Scientist: The target is a glycosyl transferase family 1 domain-containing protein from Lachnospiraceae: MKWYRNLYVSNSIGDKANRIKWKINHNAGTISVYVIAFASNSQNLLDIIPAWELMQKSYPKKQMKIIGLAKGYEDALELVRTIIDETYQHTGDVDVWKYLKEERRRMA

The starting nanobody, numbered sequentially along its chain, is: QLQLVESGGGLVQAGGSLRLSCTASGSILFVGWFRQGPGKEREFVAVIFLDSDRIYYVDSVKGRFTISRDNAKNTLYLQMNSLKSEDTAVYYCAALQESHGLRLYWGKGTRVTVSS

Predicted structure:
């Protein structure tokens, strides 16, 4: 599981991003937290995954690349809207996967 | 499964106009139009976010094409004015469904031919 160095973070997460990231990495409980990740299949643009699902040992985390954090599902959707808007502003296109792939060499 | 049905394509002379329609239903984050010209990759034309009515256009169609929707009919429109030969393409309606794993759905396309 890898984290994008410049995470997209909802306002509801704010300054707590590093603490929540630590909790997720150590399987500590979080309430209503969602991660946004690169899609696990070719039919999805991005994955929105509740953090409790990631904390299950059976979840396939090895190749997962996390690009965002949000508290609540509606804030996760708003963050996706922000990502699409940023893609358009930088590229003139809405191909978020291509835009984010060009940024992913900055992932830690 | 989300279903997308396009209509309104046809043959038109340069400088003419066409209006494309797309019906789409379900929980959708954004919907829009893409096109693929002969021997070209599929390109973005116009999209609208359904919660904010924010609209984006590719530069080549700005001022000539207008995207709009009728929420009561779940219908998306693309008004194409001042058509040029380079606008010749199959036009696809596409929608991004609000779901776990944001899935992009495509229509079958409607052909637009602009003759000089």
């Amino acid at each position: 599981m890898k984290w994008y160095r410049n995470l997209y973070v909802s306002n509801s997460i704010g300054d707590k991003a590093n603490r929540i990231k630590w909790k997720i990495n150590h399987n500590a409980g979080t309430i209503s937290v969602y991660v946004i990740a690169f899609a696990s299949n070719s039919q999805n643009l991005l994955d929105i995954i509740p953090a409790w699902e990631l904390m299950q040992k059976s979840y396939p985390k090895k190749q997962m690349k996390i690009i965002g954090l949000a508290k609540g599902y509606e804030d996760a959707l708003e963050l996706v809207r922000t990502i699409i808007d940023e893609t358009y502003q930088h590229t003139g296109d809405v191909d978020v996967w291509k835009y984010l792939k060009e940024e992913r060499r900055r992932m830690a | 499964q989300l279903q997308l049905v396009e209509s309104g394509g046809g043959l038109v002379q340069a400088g003419g106009s066409l209006r494309l329609s797309c019906t789409a239903s379900g929980s959708i984050l954004f919907v829009g139009w893409f096109r693929q010209g002969p021997g070209k990759e599929r390109e973005f034309v116009a999209v609208i976010f359904l919660d904010s009515d924010r609209i984006y256009y590719v530069d080549s169609v700005k001022g000539r094409f207008t995207i709009s929707r009728d929420n009561a009919k779940n219908t998306l429109y693309l008004q194409m004015n001042s058509l040029k030969s380079e606008d010749t393409a199959v036009y696809y309606c596409a929608a991004l469904q609000e779901s776990h794993g944001l899935r992009l759905y495509w229509g079958k396309g409607t052909r637009v031919t602009v003759s000089s």

Colleague: All structures and outcomes here are computed, and none is confirmed by experiment.

Scientist: What do His100→Phe and Leu104→Trp do for the binder?

Colleague: Together they are predicted to strengthen binding. His100 only grazes target Ile48 and Tyr73, whereas Phe100 rests against target Tyr34 and Tyr73 and forms a backbone hydrogen bond with Ile48. Trp104 turns a faint contact with target Gln43 into another backbone hydrogen bond. Aromatic packing and backbone pairing plausibly both help, though neither substitution can be credited alone. Both enter the running best.

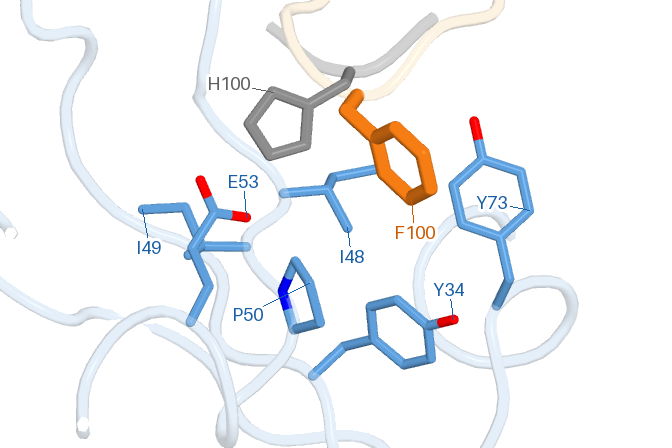
His100→Phe is shown near target Tyr34, Ile48 and Tyr73, with the old side chain gray, the new one orange and target residues blue. Dashes in these pictures mark polar contacts in a single prediction; the text goes by what most predictions agree on, which may be fewer bonds.

Scientist: How about Trp104→Tyr?

Colleague: The predicted effect is neutral. Tyrosine keeps the backbone bond to target Gln43 and adds packing against Leu45, while binder Phe30 loses target Val94. Either aromatic ring seems acceptable, and the running best keeps tryptophan.

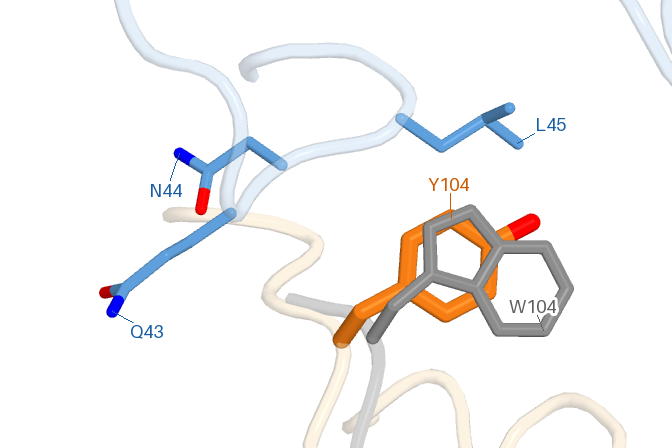
Trp104→Tyr is shown beside target Gln43, Asn44 and Leu45.

Scientist: And Phe30→Thr together with Trp104→Tyr?

Colleague: That candidate is strongly disfavored by the calculation. Phe30 had covered target Ile84 and Val94, and now the binder cannot be placed reliably. Since Tyr104 alone is tolerated, the likely cause is threonine, small and polar for that hydrophobic patch.

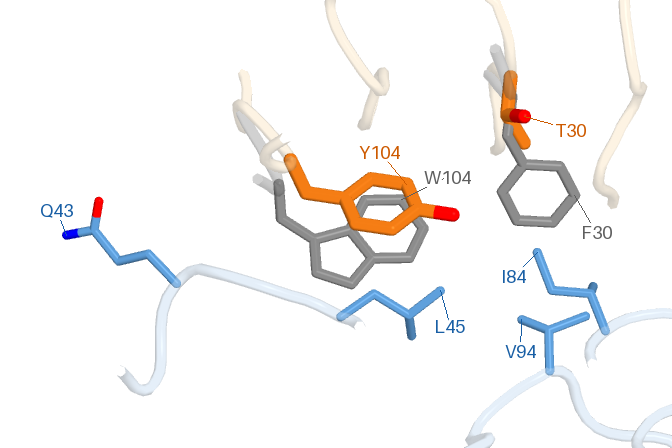
Phe30→Thr and Trp104→Tyr are laid onto the earlier pose, with target Gln43, Leu45, Ile84 and Val94.

Scientist: What happens with Glu98→Ala and Gly101→Ala?

Colleague: Predicted binding is essentially unchanged. Glu98 lies against target Leu77, which Ala98 merely brushes, and Ala101 gives up glycine's faint contacts with target Asn44, Leu46 and Asp47. Those contacts seem to matter little here. Neither alanine is kept.

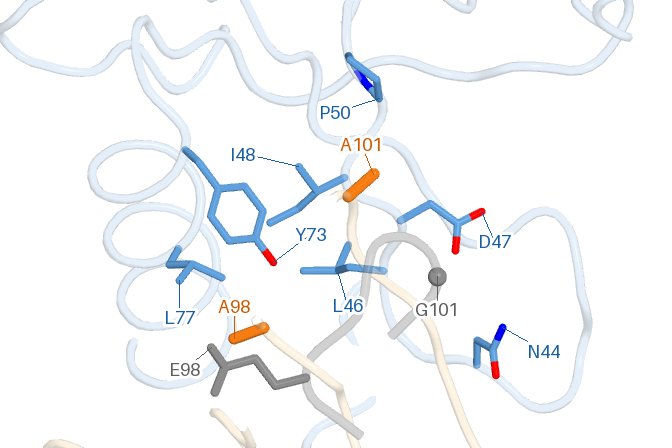
Glu98→Ala and Gly101→Ala appear with target Asn44, Leu46, Asp47, Tyr73 and Leu77.

Scientist: What about Asp51→Ala with Trp104→Tyr?

Colleague: This candidate is predicted to bind much more weakly. Asp51 forms a salt bridge with target Arg81, while alanine makes no lasting contact. The binder shifts, and position 104 trades its backbone bond to target Gln43 for packing against Asn44 and Leu45. Given that Tyr104 is neutral alone, losing the contact with Arg81 is the more probable cause.

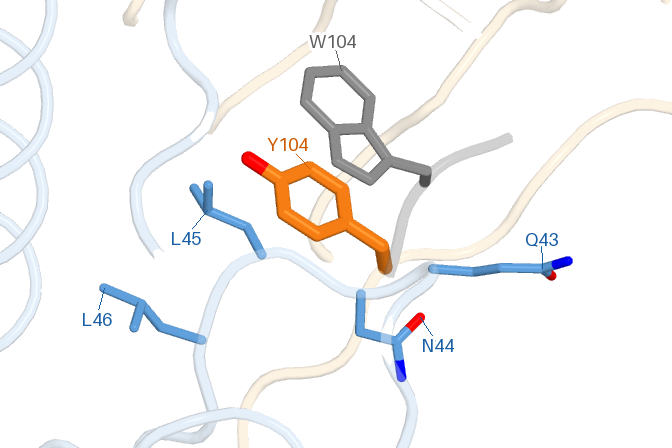
Trp104→Tyr is drawn with target Gln43, Asn44, Leu45 and Leu46.

Scientist: How do Arg54→Tyr and Ser99→Ile fare?

Colleague: They are computed to be unfavorable. Tyr54 still leans on target Arg81 but lacks arginine's salt bridge to Glu78, and Ile99 loses the backbone hydrogen bond that Ser99 makes to target Tyr73. The pose also moves. Either lost polar contact could contribute.

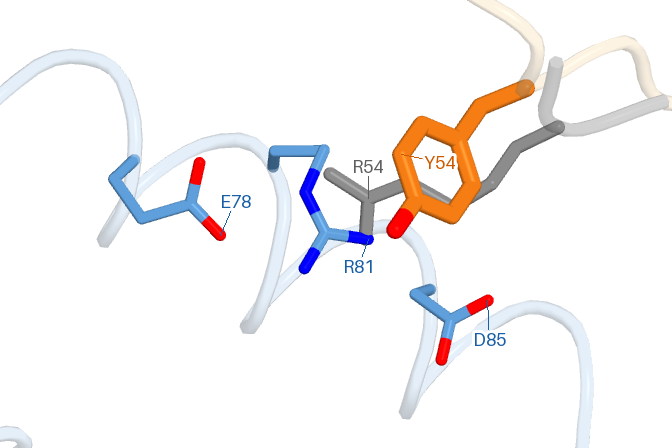
Arg54→Tyr is shown near target Glu78, Arg81 and Asp85.

Scientist: What does Arg103→Pro do?

Colleague: Its predicted effect is positive, and it joins the running best. Proline gives up arginine's hydrogen bond to target Gln43 but stays packed against it. Binder Trp104 gains a backbone hydrogen bond to that glutamine, and binder Arg54 pairs with target Asp85. Proline restricts the backbone, so it may hold the loop in a suitable shape.

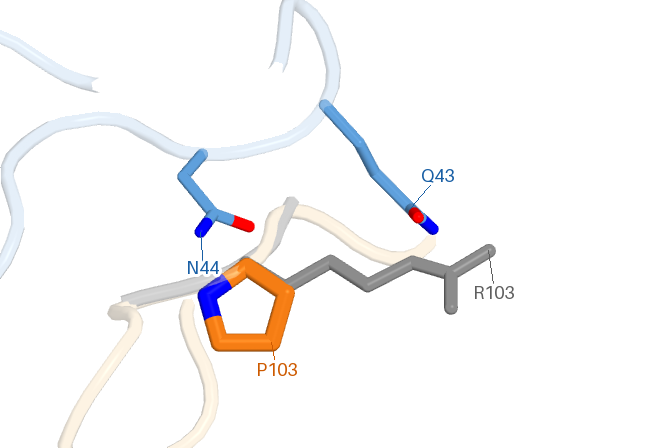
Arg103→Pro is shown beside target Gln43 and Asn44.

Scientist: And Gly101→Leu with Leu102→Ala?

Colleague: The pair is predicted to weaken binding greatly, and no dependable pose emerges. Leu102 had paired its backbone with target Leu45 and Leu46 and set its side chain against Ile48 and Val80. Alanine probably cannot fill that space, though leucine at 101 might also crowd the loop.

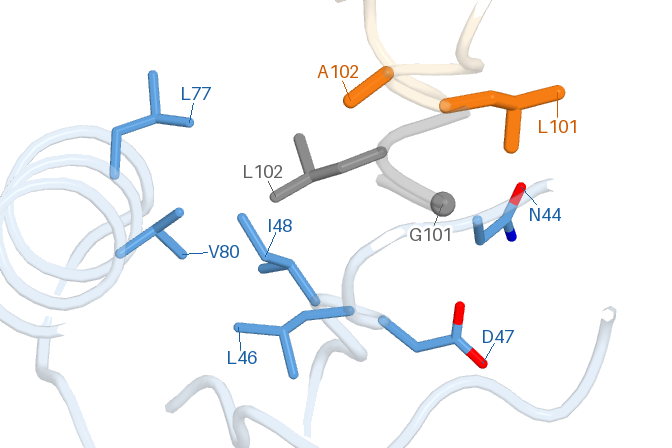
Gly101→Leu and Leu102→Ala are overlaid on the earlier pose, with target Asn44, Leu46, Ile48 and Val80.

Scientist: What comes of Phe30→Gly and Pro103→Thr?

Colleague: The predicted effect is strongly negative. Glycine loses the ring's contact with target Ile84, while Thr103 stays against target Gln43 and adds a hydrogen bond to Asn44. As with threonine at 30, missing hydrophobic bulk is a plausible cause, but removing the helpful proline may contribute too.

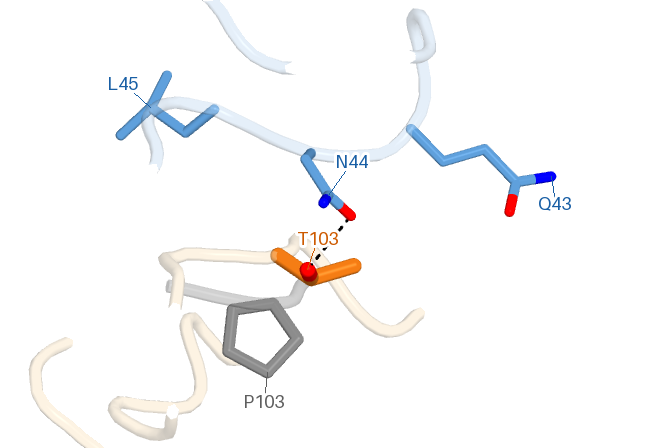
Pro103→Thr appears with target Gln43, Asn44 and Leu45.

Scientist: What about Tyr56→Lys?

Colleague: It is computed to be highly unfavorable, leaving the binder's position uncertain. Tyr56 hydrogen-bonds to target Asp85 and packs against both Asp85 and Tyr88. Lysine could in principle pair with the aspartate, but a flexible charged chain apparently cannot replace the ring and its hydroxyl.

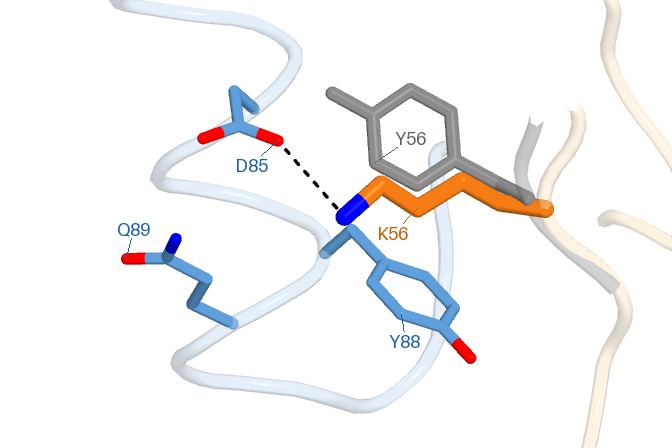
Tyr56→Lys is shown with target Asp85, Tyr88 and Gln89.

Scientist: And Tyr56→Asn with Glu98→Tyr?

Colleague: The calculation strongly disfavors them, again without a trustworthy pose. Asparagine can form hydrogen bonds but lacks tyrosine's reach and surface, which fits a need for the ring at 56. Replacing Glu98, which sits against target Leu77 and near Glu74, has an effect that cannot be separated out.

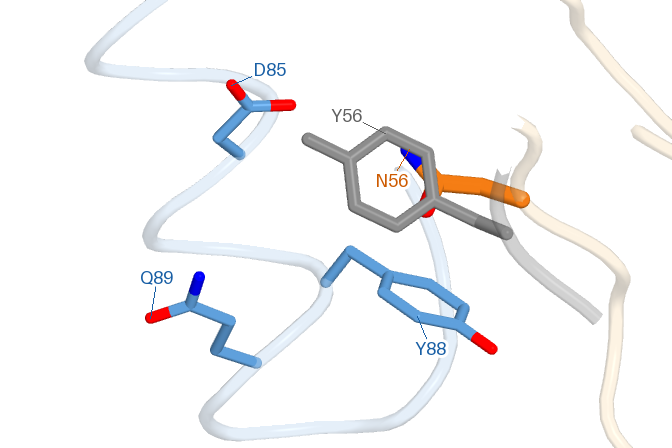
Tyr56→Asn is drawn near target Asp85, Tyr88 and Gln89.

Scientist: How do Phe49→Glu and Leu96→Val fare?

Colleague: This candidate is predicted to bind more tightly and becomes the running best. Phe49 lies against target Arg81 and Ile84. Glu49 lets go of Ile84 but keeps the arginine contact and adds a salt bridge to it, and binder Glu98 now pairs with Arg81 too. Val96 touches target Leu45 as leucine did. Better charge matching is a reasonable explanation, although the substitutions are not separated.

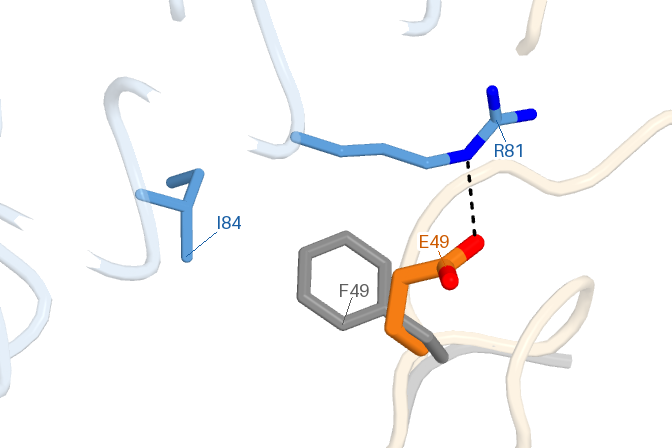
Phe49→Glu is shown beside target Arg81 and Ile84.

Scientist: What do Leu29→Phe and Gly101→Glu do?

Colleague: They are predicted to weaken binding sharply, and the binder adopts a different pose. Leu29 had nestled against target Val80 and Arg81, whereas Phe29 finds no stable partner. Position 101 exchanges its backbone hydrogen bond to target Asn44 for salt bridges with Lys23 and Lys71. These new pairs apparently do not make up for the original arrangement.

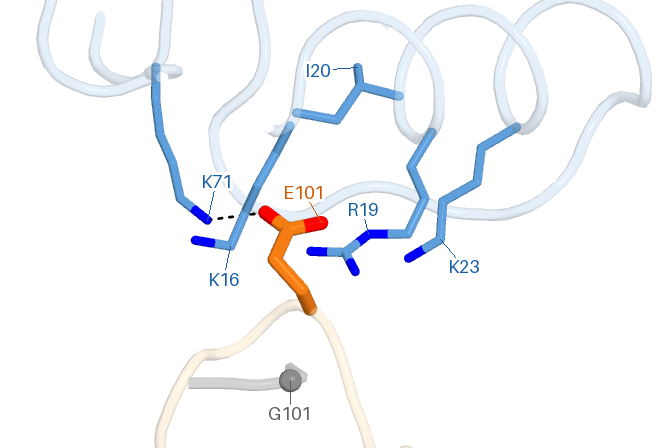
Gly101→Glu is shown near target Lys23 and Lys71, with the old binder laid onto the new pose.

Scientist: And if Gly101→Glu comes with Ser52→Thr instead?

Colleague: The predicted effect is negative. Glu101 keeps the backbone bond to target Asn44, and Thr52 skims target Arg81 where serine had no regular contact. However, binder Glu98 loses its salt bridge to Arg81, and binder Phe100 its packing against target Ile48. The smaller penalty suggests that Phe29 contributes to the previous candidate's drop.

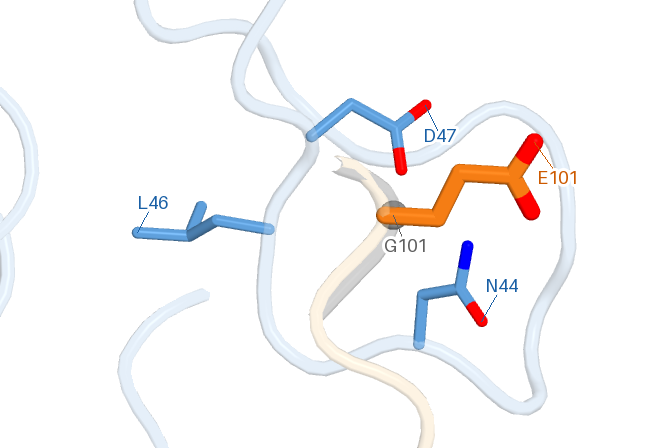
Gly101→Glu appears with target Asn44, Leu46 and Asp47.

Scientist: What about Leu102→Val?

Colleague: That candidate is predicted to bind far more weakly. Valine keeps the backbone bond to target Leu45 and the contact with Ile48, but no longer packs against Leu46 or Val80. Binder Phe100 also loses its backbone bond to Ile48. Being hydrophobic seems insufficient here, since valine is shorter than leucine and branches closer to the backbone.

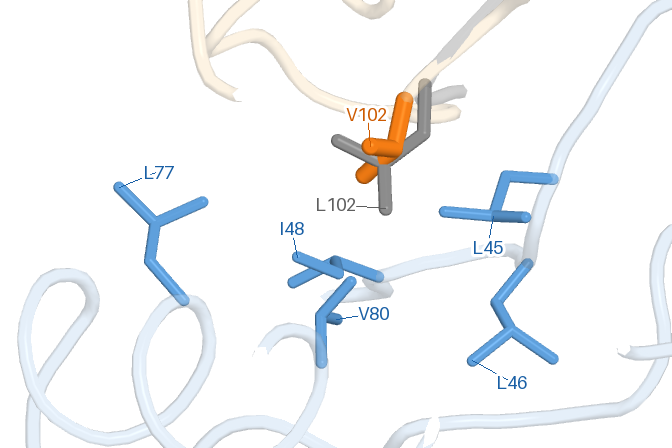
Leu102→Val is shown among target Leu45, Leu46, Ile48 and Val80.

Scientist: What does Arg54→Gly do?

Colleague: It is disfavored by the calculation. The salt bridge to target Asp85 disappears with nothing in its place, and binder Asp51 comes away from target Arg81. Both replacements at 54 remove a pairing with a target acid, which suggests that the positive charge is useful.

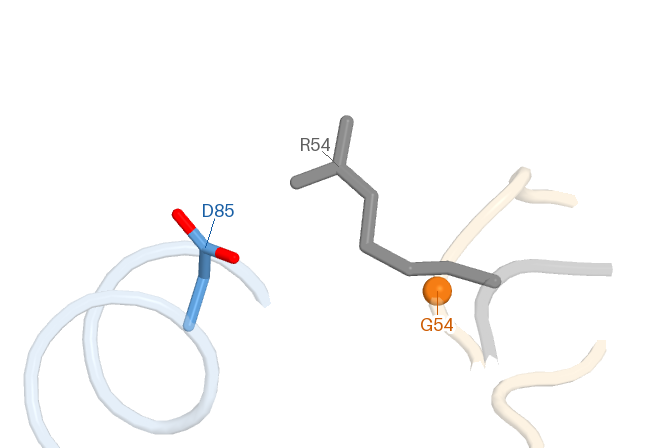
Arg54→Gly is drawn with target Asp85.

Scientist: How about Asp51→Trp and Gly101→Ile?

Colleague: They are computed to be unfavorable. Trp51 still contacts target Arg81 and removes a negative charge near Glu78, while Ile101 replaces the backbone bond to target Asn44 with packing. Binder Leu29 loses its packing against Arg81, and binder Glu98 its salt bridge, so the added bulk may disturb the fit around that arginine.

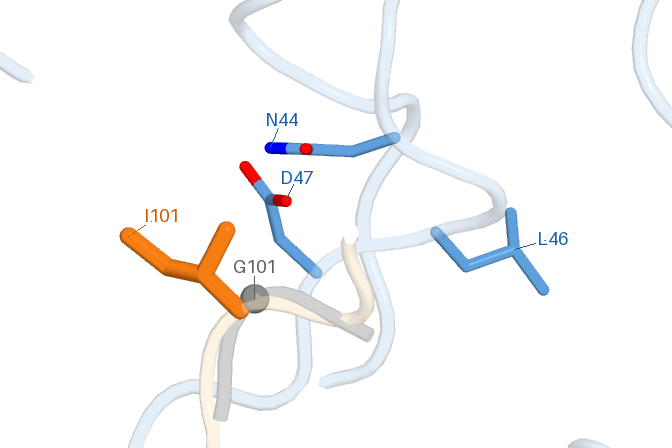
Gly101→Ile is shown beside target Asn44, Leu46 and Asp47.

Scientist: And Glu98→Pro with Ser99→Asp?

Colleague: The pair is predicted to weaken binding. Both new residues make backbone hydrogen bonds to target Tyr73, and Pro98 stays against Leu77. But Glu98's salt bridge to target Arg81 is gone, as is binder Phe100's packing against target Ile48. Lost charge pairing or a reshaped loop could be responsible.

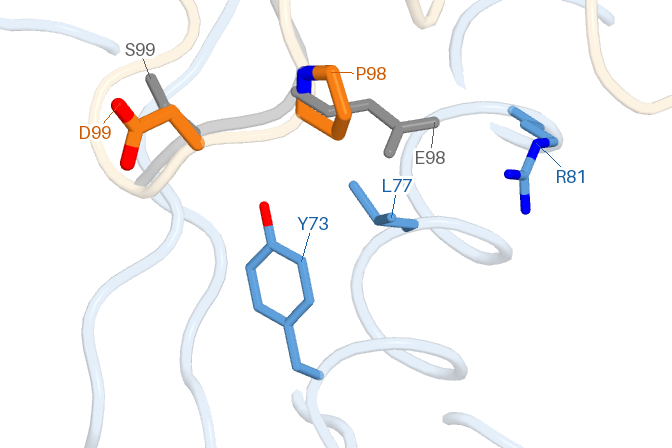
Glu98→Pro and Ser99→Asp appear with target Tyr73, Leu77 and Arg81.

Scientist: Which design is best overall?

Colleague: The one carrying Phe49→Glu, Leu96→Val, His100→Phe, Arg103→Pro and Leu104→Trp. It is predicted to bind much more tightly than the start, with moderate confidence in the modelled interface. Its sequence is: QLQLVESGGGLVQAGGSLRLSCTASGSILFVGWFRQGPGKEREFVAVIELDSDRIYYVDSVKGRFTISRDNAKNTLYLQMNSLKSEDTAVYYCAAVQESFGLPWYWGKGTRVTVSS

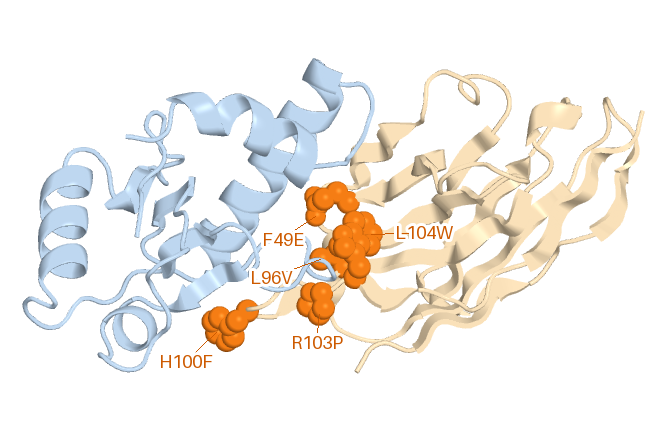
The whole final complex shows the target in pale blue and the binder in pale orange, with side chains that differ from the start as orange spheres.

Scientist: So what does this target want from a binder?

Colleague: The predictions favor a binder loop that hydrogen-bonds through its backbone along target Gln43 to Ile48. In that loop, they favor Phe100 against target Tyr34 and Tyr73, Leu102 reaching target Val80, proline at 103, and tryptophan or tyrosine at 104.

Along the target's helix, they favor hydrophobic cover from binder Leu29 on Val80 and binder Phe30 on Ile84, with binder Tyr56 meeting Asp85 and Tyr88. The preferred charges are acidic binder residues at 49, 51 and, less certainly, 98 around target Arg81, and binder Arg54 opposite target Asp85.

They argue most clearly against shortening Leu102, replacing Tyr56 or removing Arg54. Small residues at binder position 30 and bulky or acidic ones at 101 also look best avoided, though that evidence comes from paired substitutions.